Designing a Minibinder Against a WYL Domain Protein

Our target was a WYL domain-containing protein from Betaproteobacteria, possibly a single domain of it. Its site was a patch of strands and loops, with tyrosines beside a positively charged stretch.

Here is the target sequence: MEMEEKICKAIHEKKLLGFYYQGHYRIVEPHIYGISVDDRQLLGYQVAGKSANDKILSWRRFKLSEIHYLKVRSRKFAGARQSGEPKAWERYIAIVE

The 75-residue minibinder started as: QELRERLEEFRERAAAYKDMSPDERDEFIVFFLDQLAPYARALGADSAEMDELFEEVIDIGNEKEEEAEEEEEEQ

The predicted pose of the binder on its target:
């Protein structure tokens, strides 16, 4: 299964994703997958792992091209969170409910 | 050889998975994988080997998550 298909399925099934990104492994709730700033990106809420700026629990945008070793967890999350308004996306491919 | 020993250590520690809180489960998984990646690269793992390694760890974690869910349903 292609990575894009795994992401979309996880969004629809409300399953956590694990992947390596910019030097660290992370566990993320996938909320929006689409095209933004002419690039394929995932908006996710990171629930575990480090990031370059040391914030652990936060909203993050992940460029699809920089996501590596993506795997789907059996562990589910509750669904959409209250979040700040993200900038408009050029295209929404999948959105969590 | 050495990566196999790391995987066995992970499986042994995962025996307590069902006793972990949701946050602890997530941290357990990410902590192991974040340590594993530089170790495997230092041993010469290529991208395909890294993908298989992470998949194996995640498969173990998913197995434990599903076992924990089944035990909750039986009670």
């Amino acid at each position: 299964m292609e990575m894009e298909e795994k992401i979309c399925k996880a969004i629809h099934e409300k399953k956590l994703l694990g992947f390596y990104y910019q030097g660290h492994y992370r566990i993320v709730e996938p909320h929006i997958y689409g095209i933004s700033v002419d690039d394929r990106q995932l908006l996710g809420y990171q629930v575990a792992g480090k990031s370059a700026n040391d914030k652990i629990l936060s909203w993050r945008r992940f460029k699809l091209s920089e996501i590596h070793y993506l795997k789907v967890r059996s562990r589910k999350f509750a669904g959409a969170r209250q979040s700040g308004e993200p900038k408009a996306w050029e295209r929404y491919i999948a959105i969590v409910e | 050889q050495e990566l196999r020993e790391r995987l066995e250590e992970f499986r042994e520690r995962a025996a307590a998975y069902k006793d972990m809180s949701p946050d602890e489960r997530d941290e357990f998984i990410v902590f192991f994988l974040d340590q594993l990646a530089p170790y495997a690269r230092a041993l010469g793992a290529d991208s395909a080997e890294m993908d298989e390694l992470f998949e194996e760890v995640i498969d173990i974690g998913n197995e434990k998550e599903e076992e924990a869910e089944e035990e909750e349903e039986e009670q």

Every structure and change in binding described here was predicted by a computational model, not observed in an experiment.

At the start, the binder's second helix laid Val30, Leu33 and Ala37 around the target's Tyr20, Tyr25 and Ala48. Its third helix followed the target loop from Tyr69 to Arg75. Each candidate was compared with the baseline, the best design so far.

The first candidate, N62D with E65D, was predicted to bind more weakly. In the third helix, Asn62 had hydrogen-bonded to the target backbone at Val72 and Ser74. Aspartate, whose side chain cannot donate a hydrogen bond, lost the Val72 link, and the shorter Asp65 let go of the target's Ser74 and Arg75. Both formed salt bridges to its Arg73, apparently too little compensation.

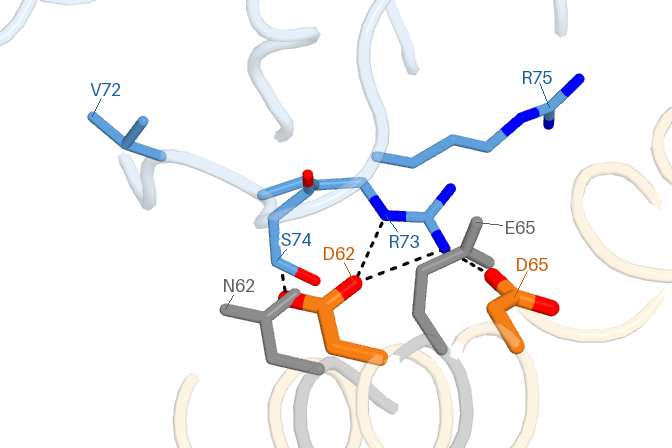
N62D and E65D by target Val72 to Arg75, with old side chains gray, new ones orange and target residues blue. Dashes in these pictures mark polar contacts in a single prediction; the text follows the consensus of the predictions, so the two can differ.

Next, D51N with F54V also ranked worse than the start. Neutralizing Asp51 in the third helix traded a salt bridge with the target's Lys71 for a hydrogen bond. Phe54 had touched the target's Tyr25 and Tyr69, whereas valine reached Tyr69 and Lys71. Either change could have been costly.

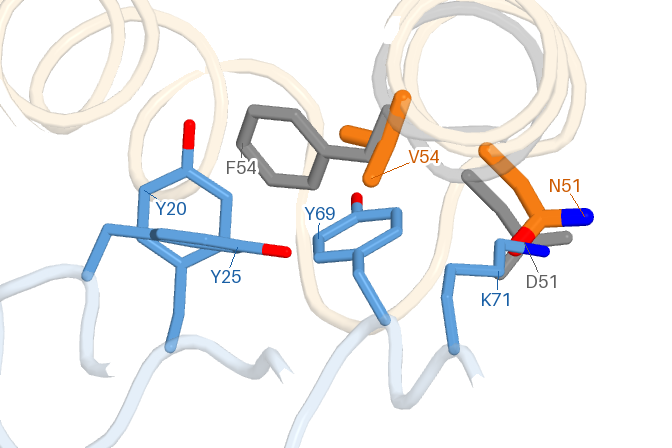
D51N and F54V near target Tyr25, Tyr69 and Lys71.

V30A with F54V gave a predicted gain. Val30 had pressed against the target's Tyr25, Arg26, Ala48 and Gly49, while alanine rested on Ile27 and Ala48. Val54 behaved as before, and the second helix picked up contacts with the target's Tyr20. A smaller residue 30 may have let that helix settle closer, though V30A was never tested alone. Both mutations entered the baseline.

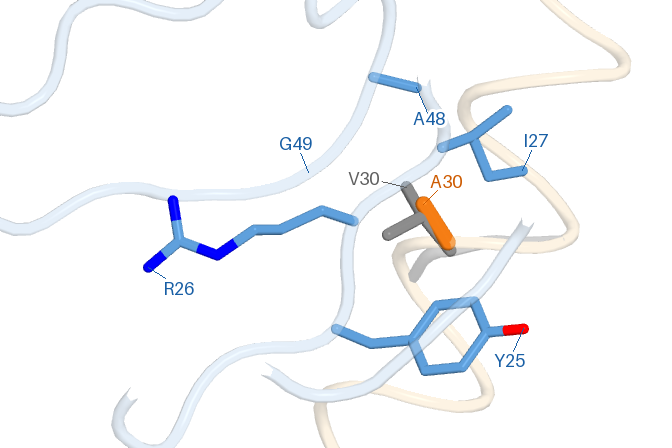
V30A among target Tyr25, Ile27, Ala48 and Gly49.

D26Q with D51Y scored far below this new baseline. The binder's Asp26, in the second helix, had formed salt bridges with the target's Arg73 and Arg75, and Asp51 with its Lys71. The candidate could not be placed reliably, so we can only infer that this basic stretch missed the negative charges.

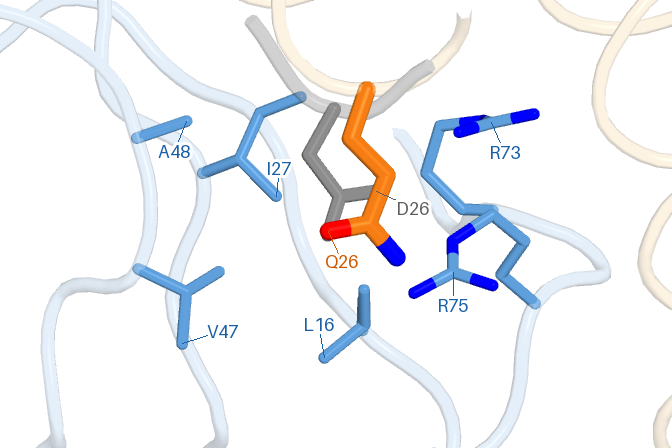
D26Q, overlaid on the earlier pose, near target Val47, Arg73 and Arg75.

A30I with G44Y brought a large predicted loss. Isoleucine touched more of the target than alanine had, adding Tyr25, Arg26 and Gly49, but the binder's Asp34 lost its hydrogen bond to the target's His24. Binder position 44, in a loop, made no lasting contact either way. Extra bulk at 30 may have shifted the helix, so more contact need not mean a better fit.

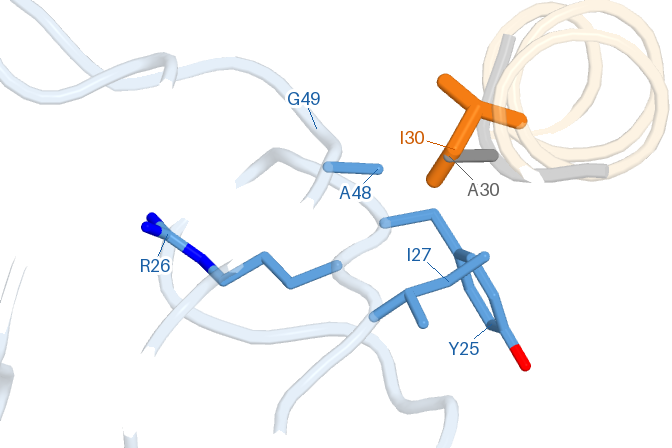
A30I beside target Tyr25, Arg26, Ile27, Ala48 and Gly49.

E27Q with A37I, both in the second helix, was predicted to bind more tightly. Ala37 had reached only the target's Tyr20, while isoleucine spanned Tyr20, Tyr25 and Tyr69. Glu27 had leaned on the target's Ala48, and glutamine merely grazed Ala48 and Ile56. Hydrophobic packing among the aromatic rings seemed the likelier explanation, although the mutations were not separated. Both were carried forward.

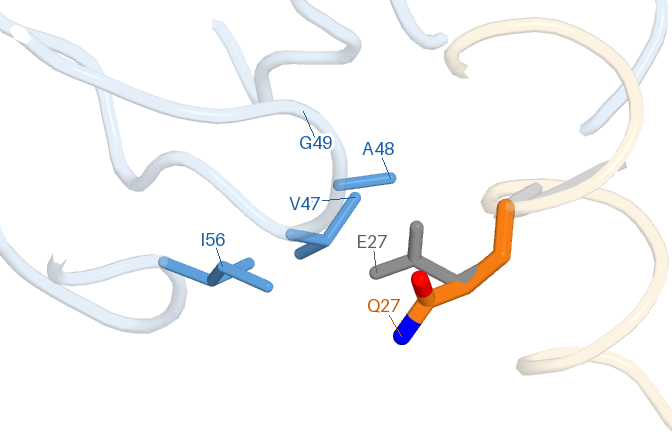
E27Q near target Ala48 and Ile56.

L33Y with N62Q ranked far worse than the updated baseline. The binder's Leu33 had rested on the target's Tyr25, and Asn62 had hydrogen-bonded along its Val72 to Ser74. No dependable bound arrangement emerged. Both replacements were larger and may have outgrown closely fitted sites.

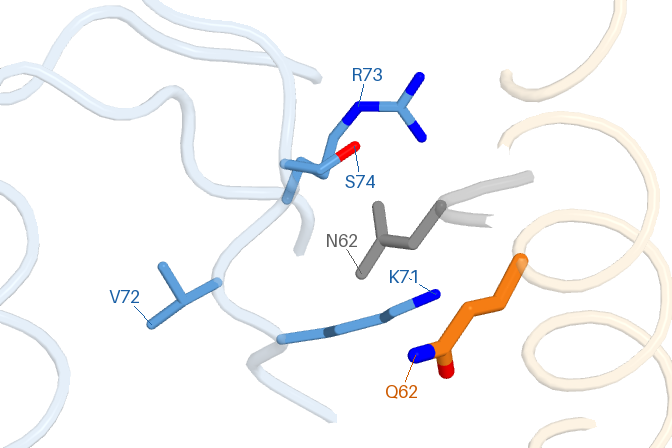
N62Q alongside target Lys71 to Ser74.

V57I with D59N scored about level with the baseline. Neither third-helix position held a steady contact with the target before or after, which was consistent with the result. The mutations were not kept.

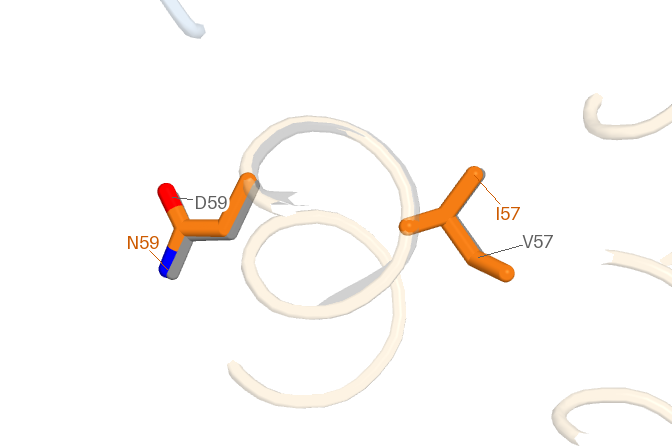
V57I and D59N, with no target residue near enough to draw.

D23A with I58Q was predicted to bind far more weakly. Binder position 23 had no stable contact in either form. In the third helix, Ile58 had lain against the target's Lys71 and Arg73, whose long carbon stems can support hydrophobic packing. Glutamine kept Lys71 and hydrogen-bonded to the target's Tyr25 and the backbone of Tyr69, but gave up Arg73.

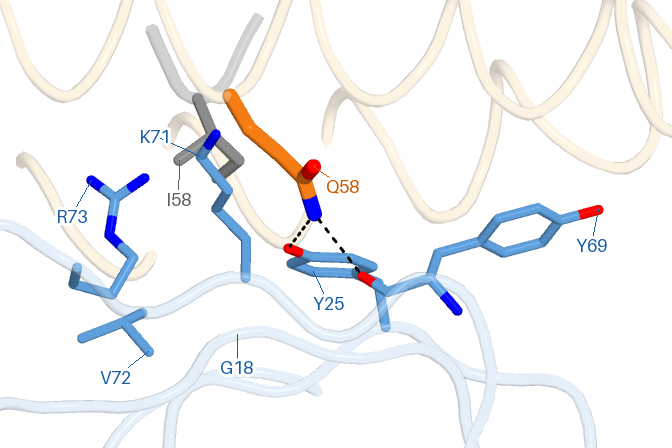
I58Q among target Tyr25, Tyr69, Lys71 and Arg73.

M50L with I58Q likewise scored far below the baseline. In the third helix, Leu50 touched the target's Tyr69 just as methionine had. Gln58 again bonded to the target's Tyr25 and left its Arg73. Two losses sharing I58Q suggested that new hydrogen bonds did not repay the cost of taking a polar group out of water.

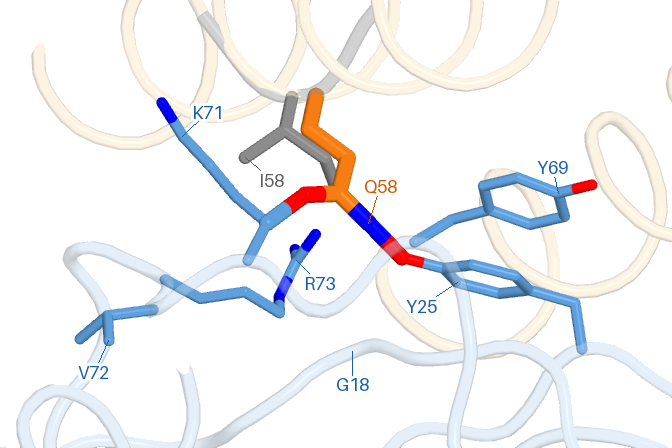
I58Q with target Tyr25, Lys71 and Arg73.

D26N with E66D produced a predicted loss. Asp26 had contacted the target's Val47 and paired with its Arg75, whereas asparagine only brushed the nearby hydrophobic residues. The binder's Arg25 also came close to Arg75, a likely repulsion, although the binder's Glu65 gained a salt bridge there. In the third helix, position 66 went from touching the target's Ser74 to hydrogen-bonding with it, while the binder's Asn62 lost a bond to that serine.

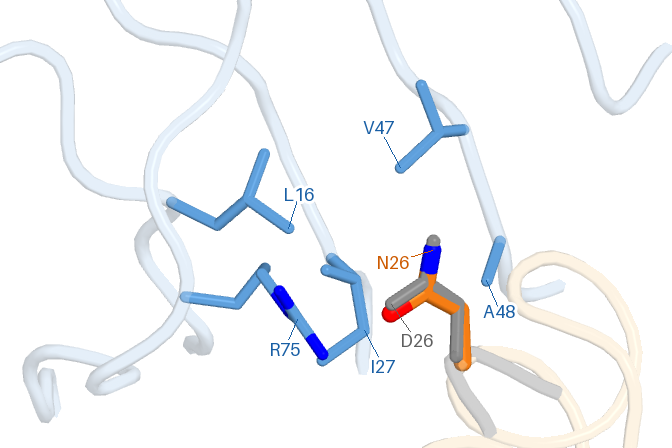
D26N near target Leu16, Ile27, Val47 and Arg75.

R6M with N62D ranked far worse. Position 6, in the first helix, had no steady target partner either way. Asp62 again formed a salt bridge with the target's Arg73 and lost the bond to its Val72 backbone. As in the first candidate, an amide's ability to donate a hydrogen bond seemed to matter more here than charge.

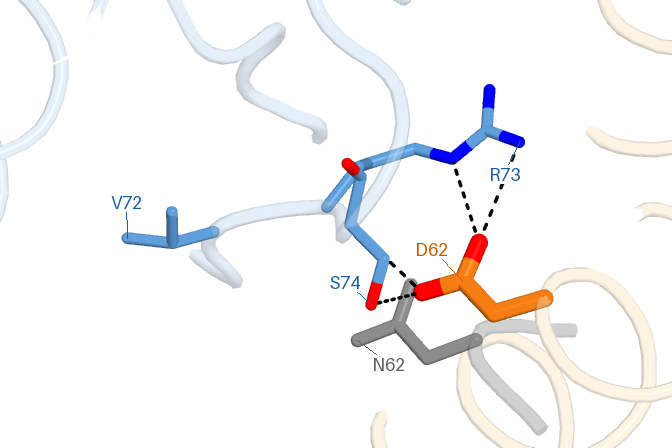
N62D beside target Val72, Arg73 and Ser74.

A30V with V54Y led to a large predicted loss. Ala30 had sat on the target's Ala48, and Val54 among its Tyr25, Tyr69 and Lys71. Enlarging both could have crowded the interface, but the modelled complex was too uncertain to show how.

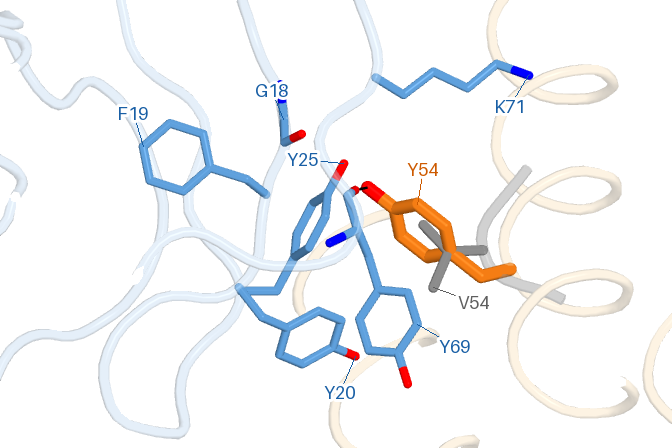
V54Y among target Tyr20, Tyr25, Tyr69 and Lys71.

D34T with R41L, both in the second helix, was predicted to bind much more weakly. Asp34 had hydrogen-bonded to the target's His24 and the backbone of Tyr25, while Arg41 had only skimmed its Tyr20 and Tyr69. Branched threonine might have disturbed those bonds or the helix, but without a trustworthy placement the cause stayed open.

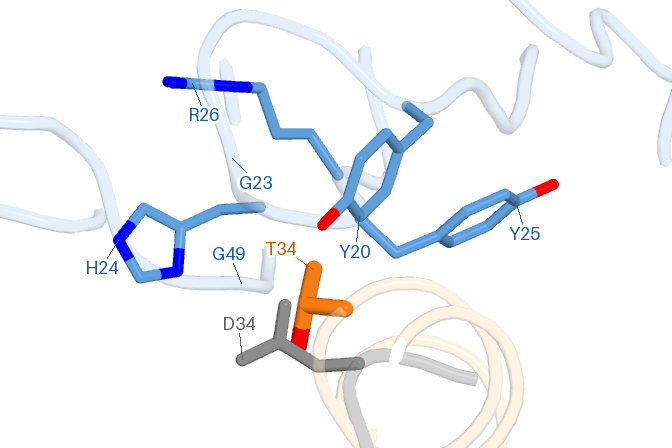
D34T, overlaid on the earlier pose, by target His24 and Tyr25.

Y17G with I37R scored far below the baseline. Glycine removed the first helix's hydrogen bond to the target's Arg73 and may have loosened that helix. Arg37 retained only Tyr20 of the target tyrosines that isoleucine had spanned, suggesting that a flexible, charged side chain suited this patch poorly.

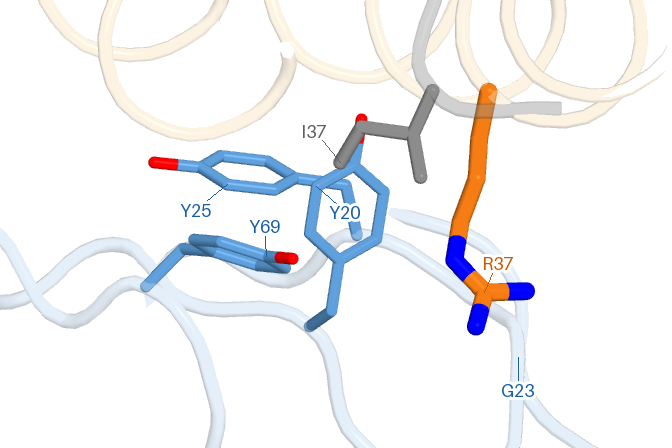
I37R near target Tyr20, Tyr25 and Tyr69.

Y17M with D34S ranked about the same as the baseline and was not adopted. Met17 lost the bond to the target's Arg73. Ser34 released the target's His24 but kept the bond to its Tyr25 backbone. The lost contacts therefore looked dispensable, though new ones, including a salt bridge from the binder's Asp23 to the target's Arg75, may have compensated.

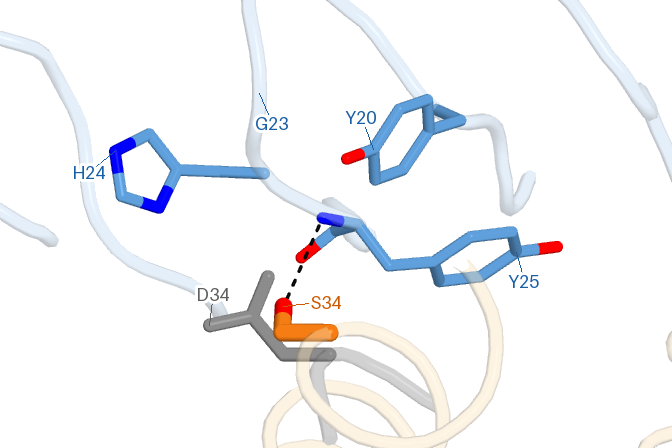
D34S beside target His24 and Tyr25.

A30V with E66F was predicted to bind far more weakly. Val30 spread beyond the target's Ala48 onto Tyr25, Ile27 and Gly49, while Phe66 lost glutamate's contact with its Ser74. Crowding at 30 was again plausible, as was a cost from the unpartnered aromatic ring.

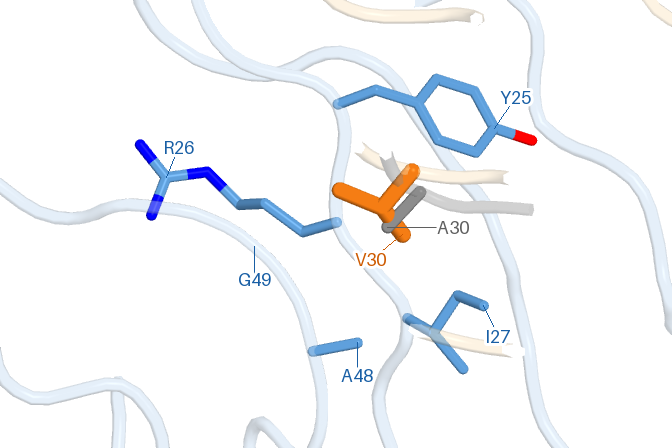
A30V among target Tyr25, Ile27, Ala48 and Gly49.

The best design overall was thus the sixth candidate, carrying E27Q, V30A, A37I and F54V. It ranked better than the start, and its interface was predicted with confidence.

Its sequence was: QELRERLEEFRERAAAYKDMSPDERDQFIAFFLDQLIPYARALGADSAEMDELVEEVIDIGNEKEEEAEEEEEEQ

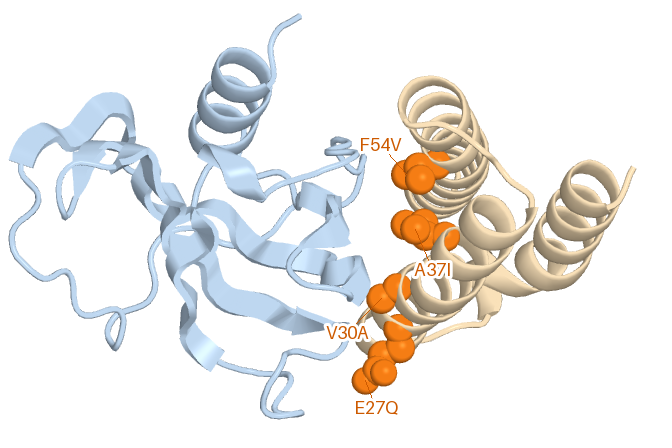
The final complex, with the target pale blue, the binder pale orange and the mutated side chains as orange spheres.

So what did this target want? Mutations came in pairs, so lessons about single positions remain inferences. The predictions favored a hydrophobic center, with the binder's Ile37 and Val54, flanked by Leu33 and Met50, covering the target's Tyr20, Tyr25 and Tyr69. They also favored a small alanine at binder position 30 and a nonpolar isoleucine at 58. Around that center, they favored acids at binder positions 26 and 51 facing the target's Arg75 and Lys71, asparagine at 62 to bond with the loop backbone, and aspartate or serine at 34 to reach the target's Tyr25 backbone.

The changes to avoid, by these predictions, were added bulk at binder position 30, tyrosine at 33 or 54, polar or charged replacements at 37 and 58, loss of the acids at 26 and 51, and exchanging Asn62 for an acid or a longer amide.